# Varying an antibody against a GIY-YIG domain-containing protein

The target is a GIY-YIG domain-containing protein: MAKLDMEGPFPLNDAEIDRQVTRKSPGNYGLGYTKDNGTFIVEYVGRSDDDVNNRLHDWTGKKYKKFKYSYAANAKEAYEKECRNYHDFGGSDDLDNDIHPARPSGTSLKCPVCNH

The starting antibody Fv, numbered sequentially along each chain, is: VH: QVQLQQSGPRLVRPSQTLSLTCAISGDSVSNTDLAWSWIRQSPSRGLEWLGRTYYVYEWTDDYAVSVKSRITVNPDTSRNQFTLQLNSVTPEDTALYYCARSKREGNIISGYFDYWGQGTLVTVSS VL: QSALTQPASVSGSPGQSITISCTGTSSDIGRRNYVSWYQQHPDKAPKVLLYEVSKRYSGVSSRFSGSKSGNTASLTISGLQAEDQADYHCSSKGKSNIYVFGGGTKLTVL

Predicted starting complex, target first:
């Protein structure tokens, strides 16, 4: 049973992002929609190494209706959580994500799940 | 203005390696917002995506299952181009070959190709 | 063999509307919204018309529209013109970074 361990879901628009995501911080997010029964369906997972609020704004106006988010202490934690979320939700087979999470620039970090 | 200019031989013998080049102008092969693909077209199979290369902190290649064992797509940043190599060709590889560009947004590569090369008809026969 | 099914040909007269179908699976079309359409004139490379089912690429006439119902996507060309005579291809971004294409449809303007 896969879970994002995030706040939300919230409507994905510029005003709601600014209302909910008030810190400049590294973090993680999930994009998707809510079924009629209230279940949040994850379509995309991502991270920001420095400002998850700013990153979420890049997604407004796209296909996604709602978002979840969480803060991370640093880029390493955000990367590792993105990797776990990517794999837990089926990777490129089940998510809109075509690409495995990229390690933070200038690091040799490895995915905690696979051989990347 | 973005242009993709193809070059390479038009006749290849069976069992040899097909090699094609796509030179890019108006853009960079290493642009992290883009991905670079090879697509071929034949009367019997229509359009068929073969593979791509793109740069996000490192070069990554993705290949269609049907050709994965025989294909290599290589970037060449010094010449601002990328190449297709298809090993062990047969007459079934006869096709019109295109290079094409797609966009990347986050970890999504777009579902469409917005710029295409002019096409190179490659015949595989003895 | 093409992963997506299109009619081999369609025809119409100037001023009419025509529709080209593109049928796949639920994993290629039904559950996904990554259908794209291309126009290809003789001896030319394909040009993208629509993406994400119904979004028009920059500079594409509003005479071109797209829709999806179940596992079938449709391209509609209204106000048919002689220059619309071309081949039309549908595609979808499938699972695992795999692009699939239809077999193509030849449109004749009579």
């Amino acid at each position: 049973m896969a879970k994002l361990d995030m706040e939300g879901p919230f409507p994905l628009n510029d005003a709601e992002i600014d209302r909910q995501v008030t810190r400049k911080s590294p973090g993680n997010y999930g994009l998707g929609y809510t079924k009629d029964n209230g279940t949040f369906i994850v379509e995309y997972v991502g991270r920001s190494d420095d400002d998850v609020n700013n990153r979420l704004h890049d997604w407004t106006g796209k296909k996604y209706k709602k978002f979840k988010y969480s803060y991370a202490a640093n880029a390493k934690e955000a990367y590792e959580k993105e990797c776990r979320n990517y794999h837990d939700f089926g990777g490129s087979d089940d998510l809109d994500n075509d690409i495995h999470p990229a390690r933070p620039s200038g690091t040799s970090l490895k995915c905690p799940v696979c051989n990347h | 203005q973005v242009q993709l200019q193809q070059s390479g031989p038009r006749l290849v013998r069976p069992s040899q390696t097909l090699s094609l080049t796509c030179a890019i102008s108006g853009d960079s092969v290493s642009n992290t917002d883009l991905a670079w693909s090879w697509i071929r077209q034949s009367p019997s199979r229509g359009l068929e995506w073969l593979g791509r290369t793109y740069y996000v902190y490192e070069w990554t290649d993705d290949y269609a299952v049907s050709v994965k064992s025989r294909i290599t797509v290589n970037p060449d940043t010094s010449r601002n181009q990328f190449t297709l190599q298809l090993n062990s060709v047969t007459p079934e590889d006869t096709a019109l070959y295109y290079c094409a560009r797609s966009k990347r947004e986050g970890n999504i590569i777009s579902g469409y190709f917005d710029y295409w090369g002019q096409g190179t008809l490659v015949t595989v026969s003895s | 063999q093409s992963a997506l099914t299109q009619p081999a040909s369609v025809s119409g007269s100037p001023g009419q509307s025509i529709t080209i179908s593109c049928t796949g699976t639920s994993s290629d079309i039904g559950r996904r919204n990554y259908v794209s359409w291309y126009q290809q004139h003789p001896d030319k490379a394909p040009k993208v018309l629509l993406y994400e089912v119904s979004k028009r690429y920059s500079g594409v006439s509003s005479r071109f529209s797209g829709s999806k119902s179940g596992n079938t996507a449709s391209l509609t060309i209204s106000g048919l013109q002689a220059e619309d005579q071309a081949d039309y291809h549908c595609s979808s971004k499938g699972k695992s970074n795999i692009y699939v294409f239809g077999g193509g449809t030849k449109l004749t303007v009579l």

All structures and binding changes described here are computed predictions, not experimental observations.

## The edges of the interface

The first mutant is HC E58T, in CDR-H2 (HC and LC mark the antibody's heavy and light chains; unmarked residues are the target's). The original glutamate forms a salt bridge with R103. The change is predicted to be harmless, with no gain either. Threonine makes no lasting contact with the target, so this salt bridge seems to add little. The starting design remains the baseline, the best design so far, on which each new mutant is built.

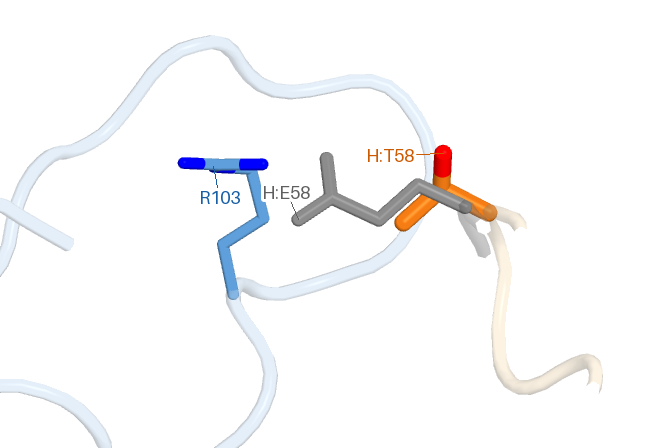
HC E58T beside target R103, with the old side chain in gray, the new one in orange and the target in blue. In every panel, a dashed line is a polar contact in that particular model; the text counts only contacts that most of the models share.

LC Y34W enlarges a CDR-L1 tyrosine that only grazes D96. Predicted binding is about the same, and the baseline stays. The tryptophan rests against D96, and LC R32 gains a salt bridge to that aspartate, but the added contacts bring no clear benefit.

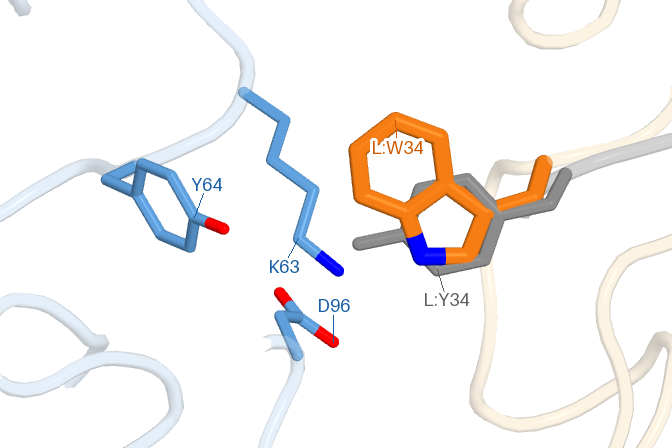
LC Y34W with target K63, Y64 and D96.

## The isoleucines of CDR-H3

HC I108W replaces an isoleucine that nestles against Y44, W59 and D96. Predicted affinity falls sharply. The antibody can no longer be placed reliably on the target, so there are no new contacts to interpret. A plausible reason is that the space beside the two target aromatics suits a compact hydrophobic group and cannot take a rigid double ring.

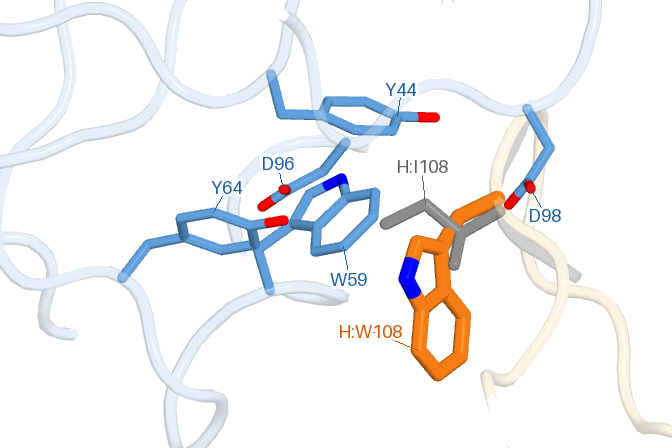
HC I108W among target Y44, W59, Y64, D96 and D98.

Next door, HC I109R changes a residue that leans on I99 and hydrogen bonds to D98 through its backbone. This mutant scores far below the baseline, and its binding position is also uncertain. A long, charged arginine is probably a poor partner for the nonpolar I99. Both isoleucines stay.

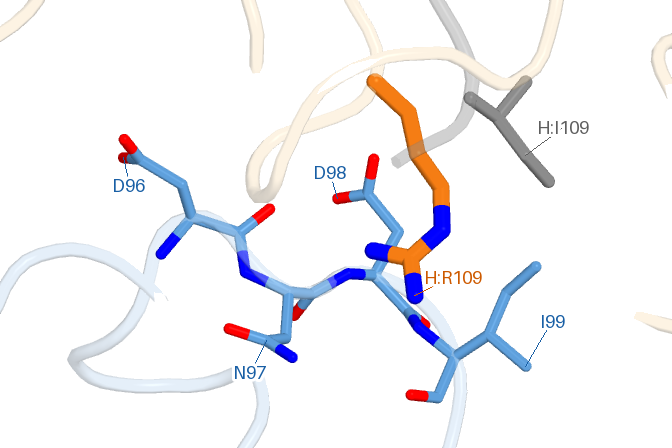
HC I109R, laid onto the earlier design's pose, with target D96, N97, D98 and I99.

## Along the target's loop from D96 to S105

HC Y57E puts an acid in place of a CDR-H2 tyrosine that lies against A102 and S105. Predicted binding is stronger, and this mutant becomes the baseline. The glutamate still touches A102 and now engages R103 through packing, a salt bridge and a hydrogen bond to the arginine's backbone. HC E58 gives up its own bridge to R103, so the gain may reflect a better placed acid.

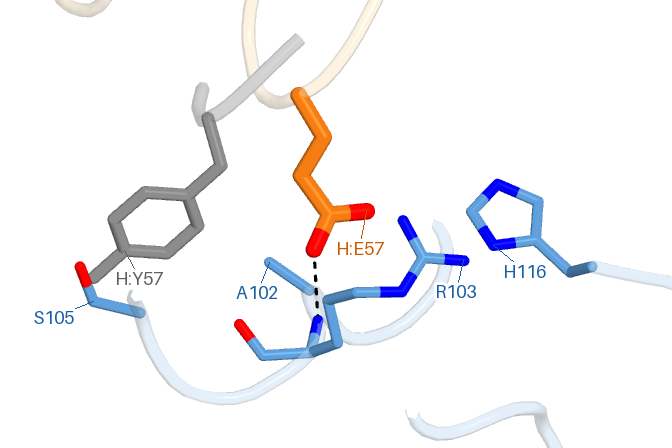
HC Y57E near target A102, R103, S105 and H116.

HC I109Q swaps in glutamine where the isoleucine now touches both D98 and I99, with its backbone still bonded to D98. The change is predicted to be very harmful and is dropped. No dependable arrangement of the complex emerges. Since neutral glutamine fares badly just as arginine does, the likely common problem is the loss of a hydrophobic partner for I99.

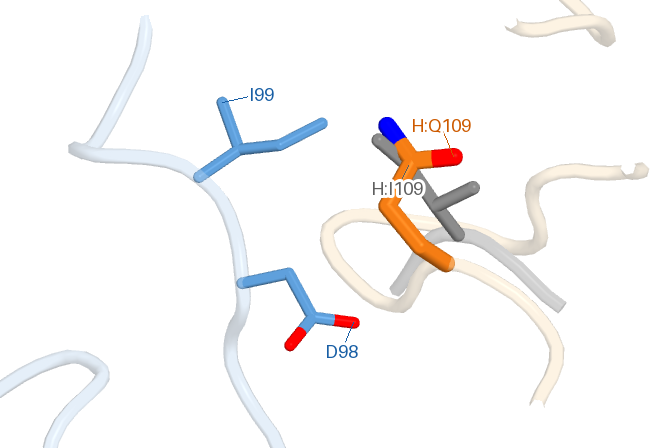
HC I109Q beside target D98 and I99.

HC N107Y alters a well-connected CDR-H3 residue. The asparagine sits against Y44 and I99, hydrogen bonds to E82, and uses its backbone to bond with Y44 and the backbones of D98 and I99. Predicted affinity rises, and the change joins the baseline.

Tyrosine keeps all those interactions, adds packing against E82, N97 and P101, and hydrogen bonds to the backbone of A102. It appears to fill space that asparagine leaves open while still offering a polar tip. Elsewhere, the R103 salt bridge returns to HC E58, HC E57 loses its hydrogen bond to R103, and LC Y34 stops packing against D96.

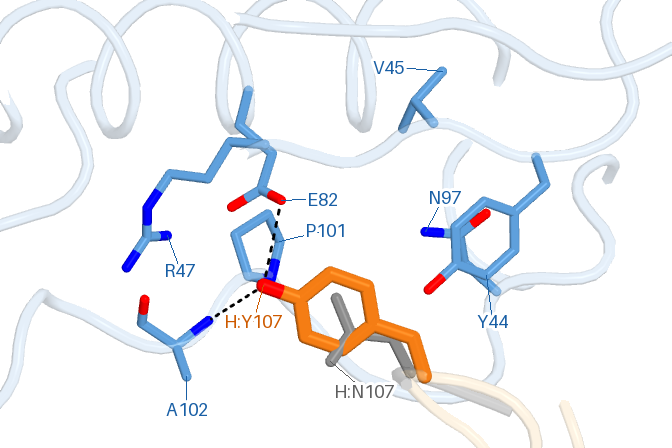
HC N107Y with target Y44, E82, N97, P101 and A102.

The next mutant pairs HC Y54W with LC N97Y. HC Y54, in CDR-H2, touches I99, while LC N97, in CDR-L3, lies against D98 and hydrogen bonds to its backbone. Together they make predicted binding much weaker, and neither is kept. The tryptophan still reaches I99, but the new tyrosine hardly meets D98. HC Y107 loses its backbone bond to I99, HC I109 loses its packing there, and HC E57 leaves A102. The added bulk may push the target loop out of place, though neither change can be blamed alone.

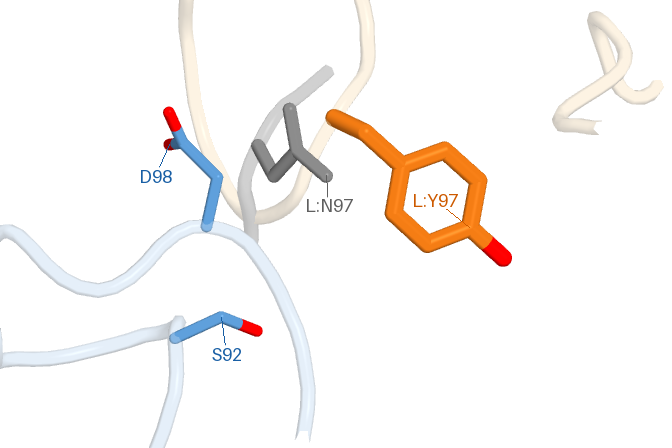
LC N97Y beside target S92 and D98.

## CDR-H3 at Y44 and the light chain at D98

HC I108M offers a flexible hydrophobic side chain in place of the isoleucine that contacts Y44, W59 and D96. It scores below the baseline and is set aside. Methionine touches the same residues, so the contacts do not explain the drop. Taken with the tryptophan result, it suggests that isoleucine's compact, branched shape matters as well as its nonpolar character.

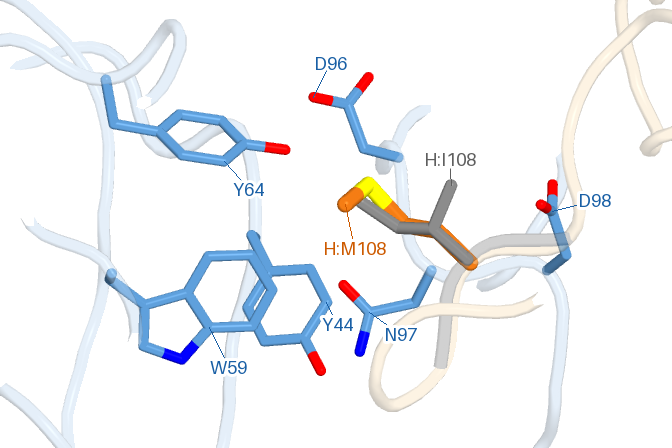
HC I108M among target Y44, W59, Y64 and D96.

HC Y107F removes only the hydroxyl from the tyrosine that lies among Y44, N97, I99 and P101 and hydrogen bonds to E82 and the A102 backbone. Predicted affinity falls steeply, so tyrosine stays. Phenylalanine keeps the bonds made by its own backbone and much of the packing, and HC V56 picks up a contact with I99. However, the hydrogen bonds to E82 and A102 vanish, along with packing against E82 and N97. The hydroxyl probably anchors the ring and satisfies polar groups that would otherwise face a nonpolar surface.

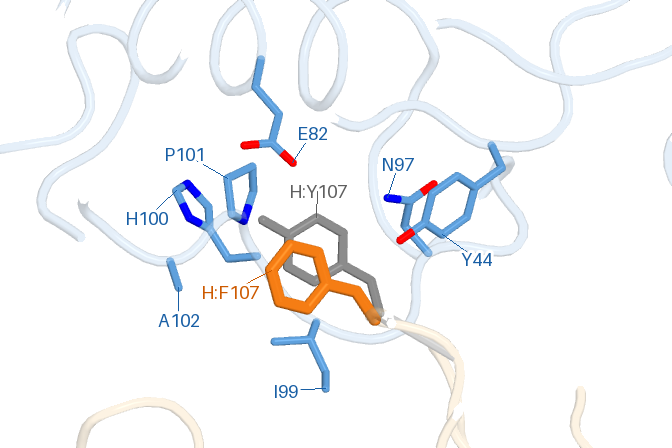
HC Y107F with target Y44, E82, I99, P101 and A102.

LC Y34F and LC N97G are tried together. In the current baseline, LC Y34 hydrogen bonds to D96, and LC N97 touches D98 and bonds to its backbone. The pair is predicted to be helpful, and both changes are carried forward. Phenylalanine settles against D96, while glycine bonds to D98 through its own backbone. HC E57 also regains its hold on R103, taking the salt bridge from HC E58. Glycine may give D98 room to approach the CDR-L3 backbone, but neither change is tested alone, so the credit belongs to the pair.

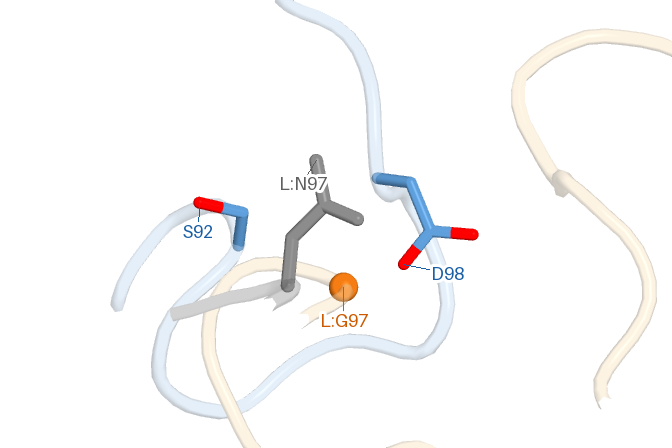
LC N97G beside target S92 and D98.

Another double mutant combines HC Y107F with LC G97I, changing the tyrosine that bonds to E82 and A102 and the glycine that bonds to D98. It scores far below the baseline, which stays as it is. Phenylalanine again lacks the hydroxyl's bonds, isoleucine only brushes D98, and LC S96 loses its backbone bond to S92. Crowding at LC position 97 is plausible, but HC Y107F could account for the drop without it.

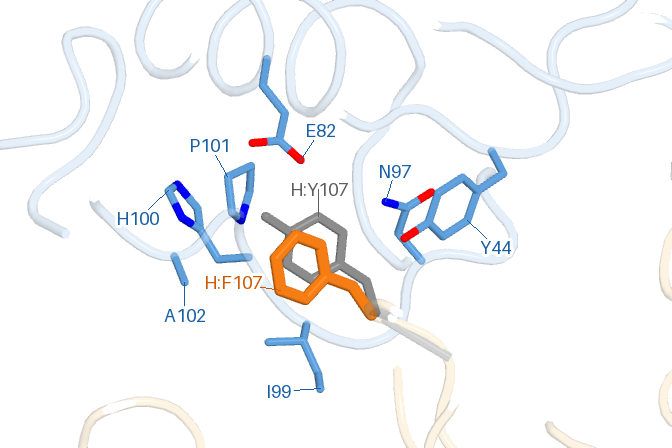
HC Y107F, from the double mutant, with target Y44, E82, I99, P101 and A102.

HC E105Y and HC I108R both fall in CDR-H3. The glutamate forms a salt bridge with K62, and the isoleucine sits against Y44, W59 and D96. Predicted binding is weaker, and the pair is dropped. The new tyrosine lies along W59 and K62, while the arginine hydrogen bonds to Y64 and touches D96 but leaves Y44 and W59. The cost could come from the lost salt bridge, the lost hydrophobic packing or both.

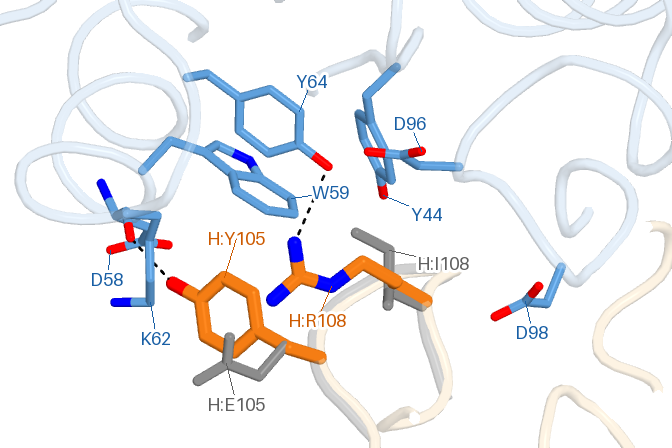
HC I108R and HC E105Y with target Y44, W59, K62, Y64 and D96.

## Around I99 and A102

HC V56W enlarges a CDR-H2 valine that is only just within reach of I99 and A102. Predicted affinity holds about level, and the valine is retained. Tryptophan makes fuller contact with both residues, while HC E57 loses its packing against R103. The two effects may offset each other, or extra contact here may simply be worth little.

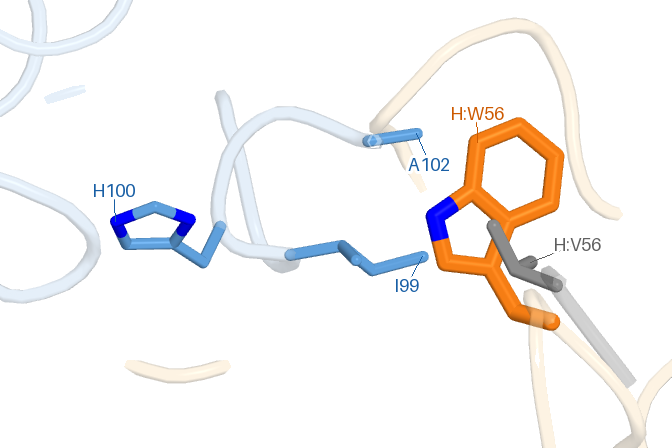
HC V56W beside target I99, H100 and A102.

HC Y107F is then tried alone on the baseline that includes LC F34 and LC G97, where the tyrosine still bonds to E82 and the A102 backbone. Once more, the change is predicted to be very harmful and is not kept. The ring contacts I99, P101 and A102, but loses those hydrogen bonds and its packing against Y44, E82 and N97. The same result with two different light chains strengthens the case that this site needs the hydroxyl.

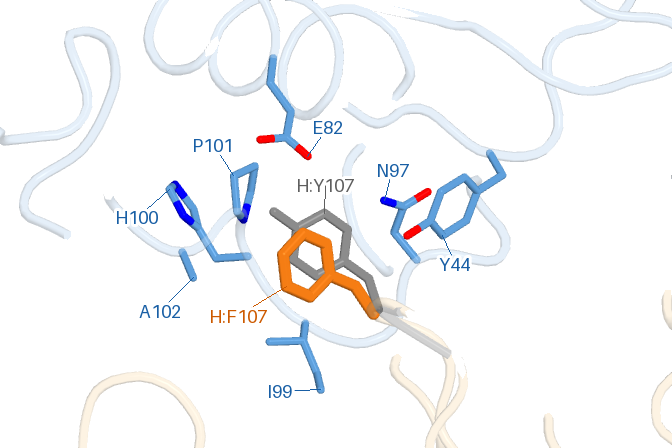
HC Y107F among target Y44, E82, N97, I99, P101 and A102.

## CDR-L3 and the target's aspartates

LC K93N shortens and neutralizes a lysine that lies against D98 and forms a salt bridge with it. Predicted affinity falls, so lysine stays. Asparagine finds no stable partner on the target. Elsewhere, HC V56 gains contact with A102, LC R32 bonds to the D96 backbone, and R103 passes from HC E57 to HC E58. These shifts apparently cannot replace a positive charge facing such an acidic loop.

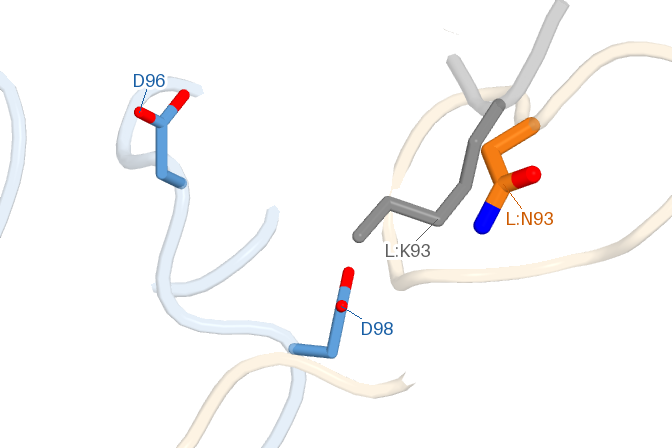
LC K93N near target D96 and D98.

LC S96G removes the side chain of a serine that hydrogen bonds to D93 and pairs backbone to backbone with S92. The mutant scores about level with the baseline and is not adopted. The S92 bond survives, while the D93 bond and the bond from LC G97 to D98 both disappear. Neither lost bond seems essential, which cautions against attributing the earlier light chain gain to that D98 bond.

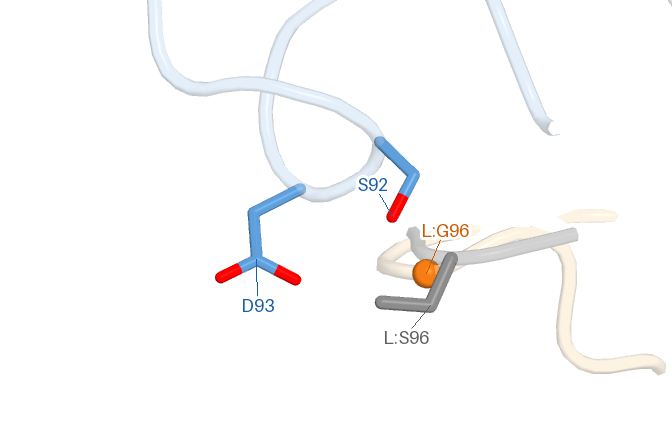
LC S96G beside target S92 and D93.

## The whole interface

The best design carries HC Y57E, HC N107Y, LC Y34F and LC N97G. Its predicted binding is much stronger than that of the starting design, and its interface is modelled with confidence.

Its sequence is: VH: QVQLQQSGPRLVRPSQTLSLTCAISGDSVSNTDLAWSWIRQSPSRGLEWLGRTYYVEEWTDDYAVSVKSRITVNPDTSRNQFTLQLNSVTPEDTALYYCARSKREGYIISGYFDYWGQGTLVTVSS VL: QSALTQPASVSGSPGQSITISCTGTSSDIGRRNFVSWYQQHPDKAPKVLLYEVSKRYSGVSSRFSGSKSGNTASLTISGLQAEDQADYHCSSKGKSGIYVFGGGTKLTVL

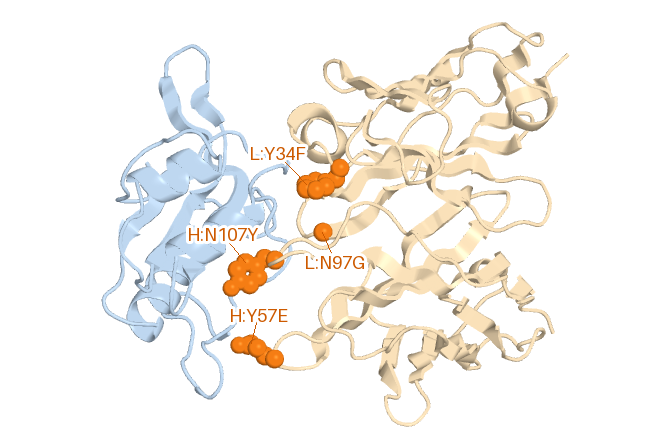
The final complex, with the target in pale blue, the antibody in pale orange and the side chains that differ from the start as orange spheres.

The predictions favor an interface centered on CDR-H3. HC position 107 does best with tyrosine, whose ring fits among Y44, I99 and P101 and whose hydroxyl reaches E82 and the A102 backbone. HC positions 108 and 109 favor compact, branched hydrophobic side chains, with one isoleucine against Y44 and W59 and the other against I99.

Around that core, the predictions favor complementary charges: an acid at HC position 57 near R103 and a lysine at LC position 93 facing D98. They also prefer phenylalanine at LC position 34 together with glycine at LC position 97. HC positions 56 and 58 and LC position 96 each tolerate the one replacement tried.

The changes to avoid are removing the HC Y107 hydroxyl, making HC I109 polar, putting a longer or bulkier residue in place of HC I108, and losing the charge of LC K93. Large side chains at LC position 97 are also suspect, though they appear only in double mutants. Extra contact alone, as with tryptophan at LC position 34 or HC position 56, is not enough to raise predicted affinity.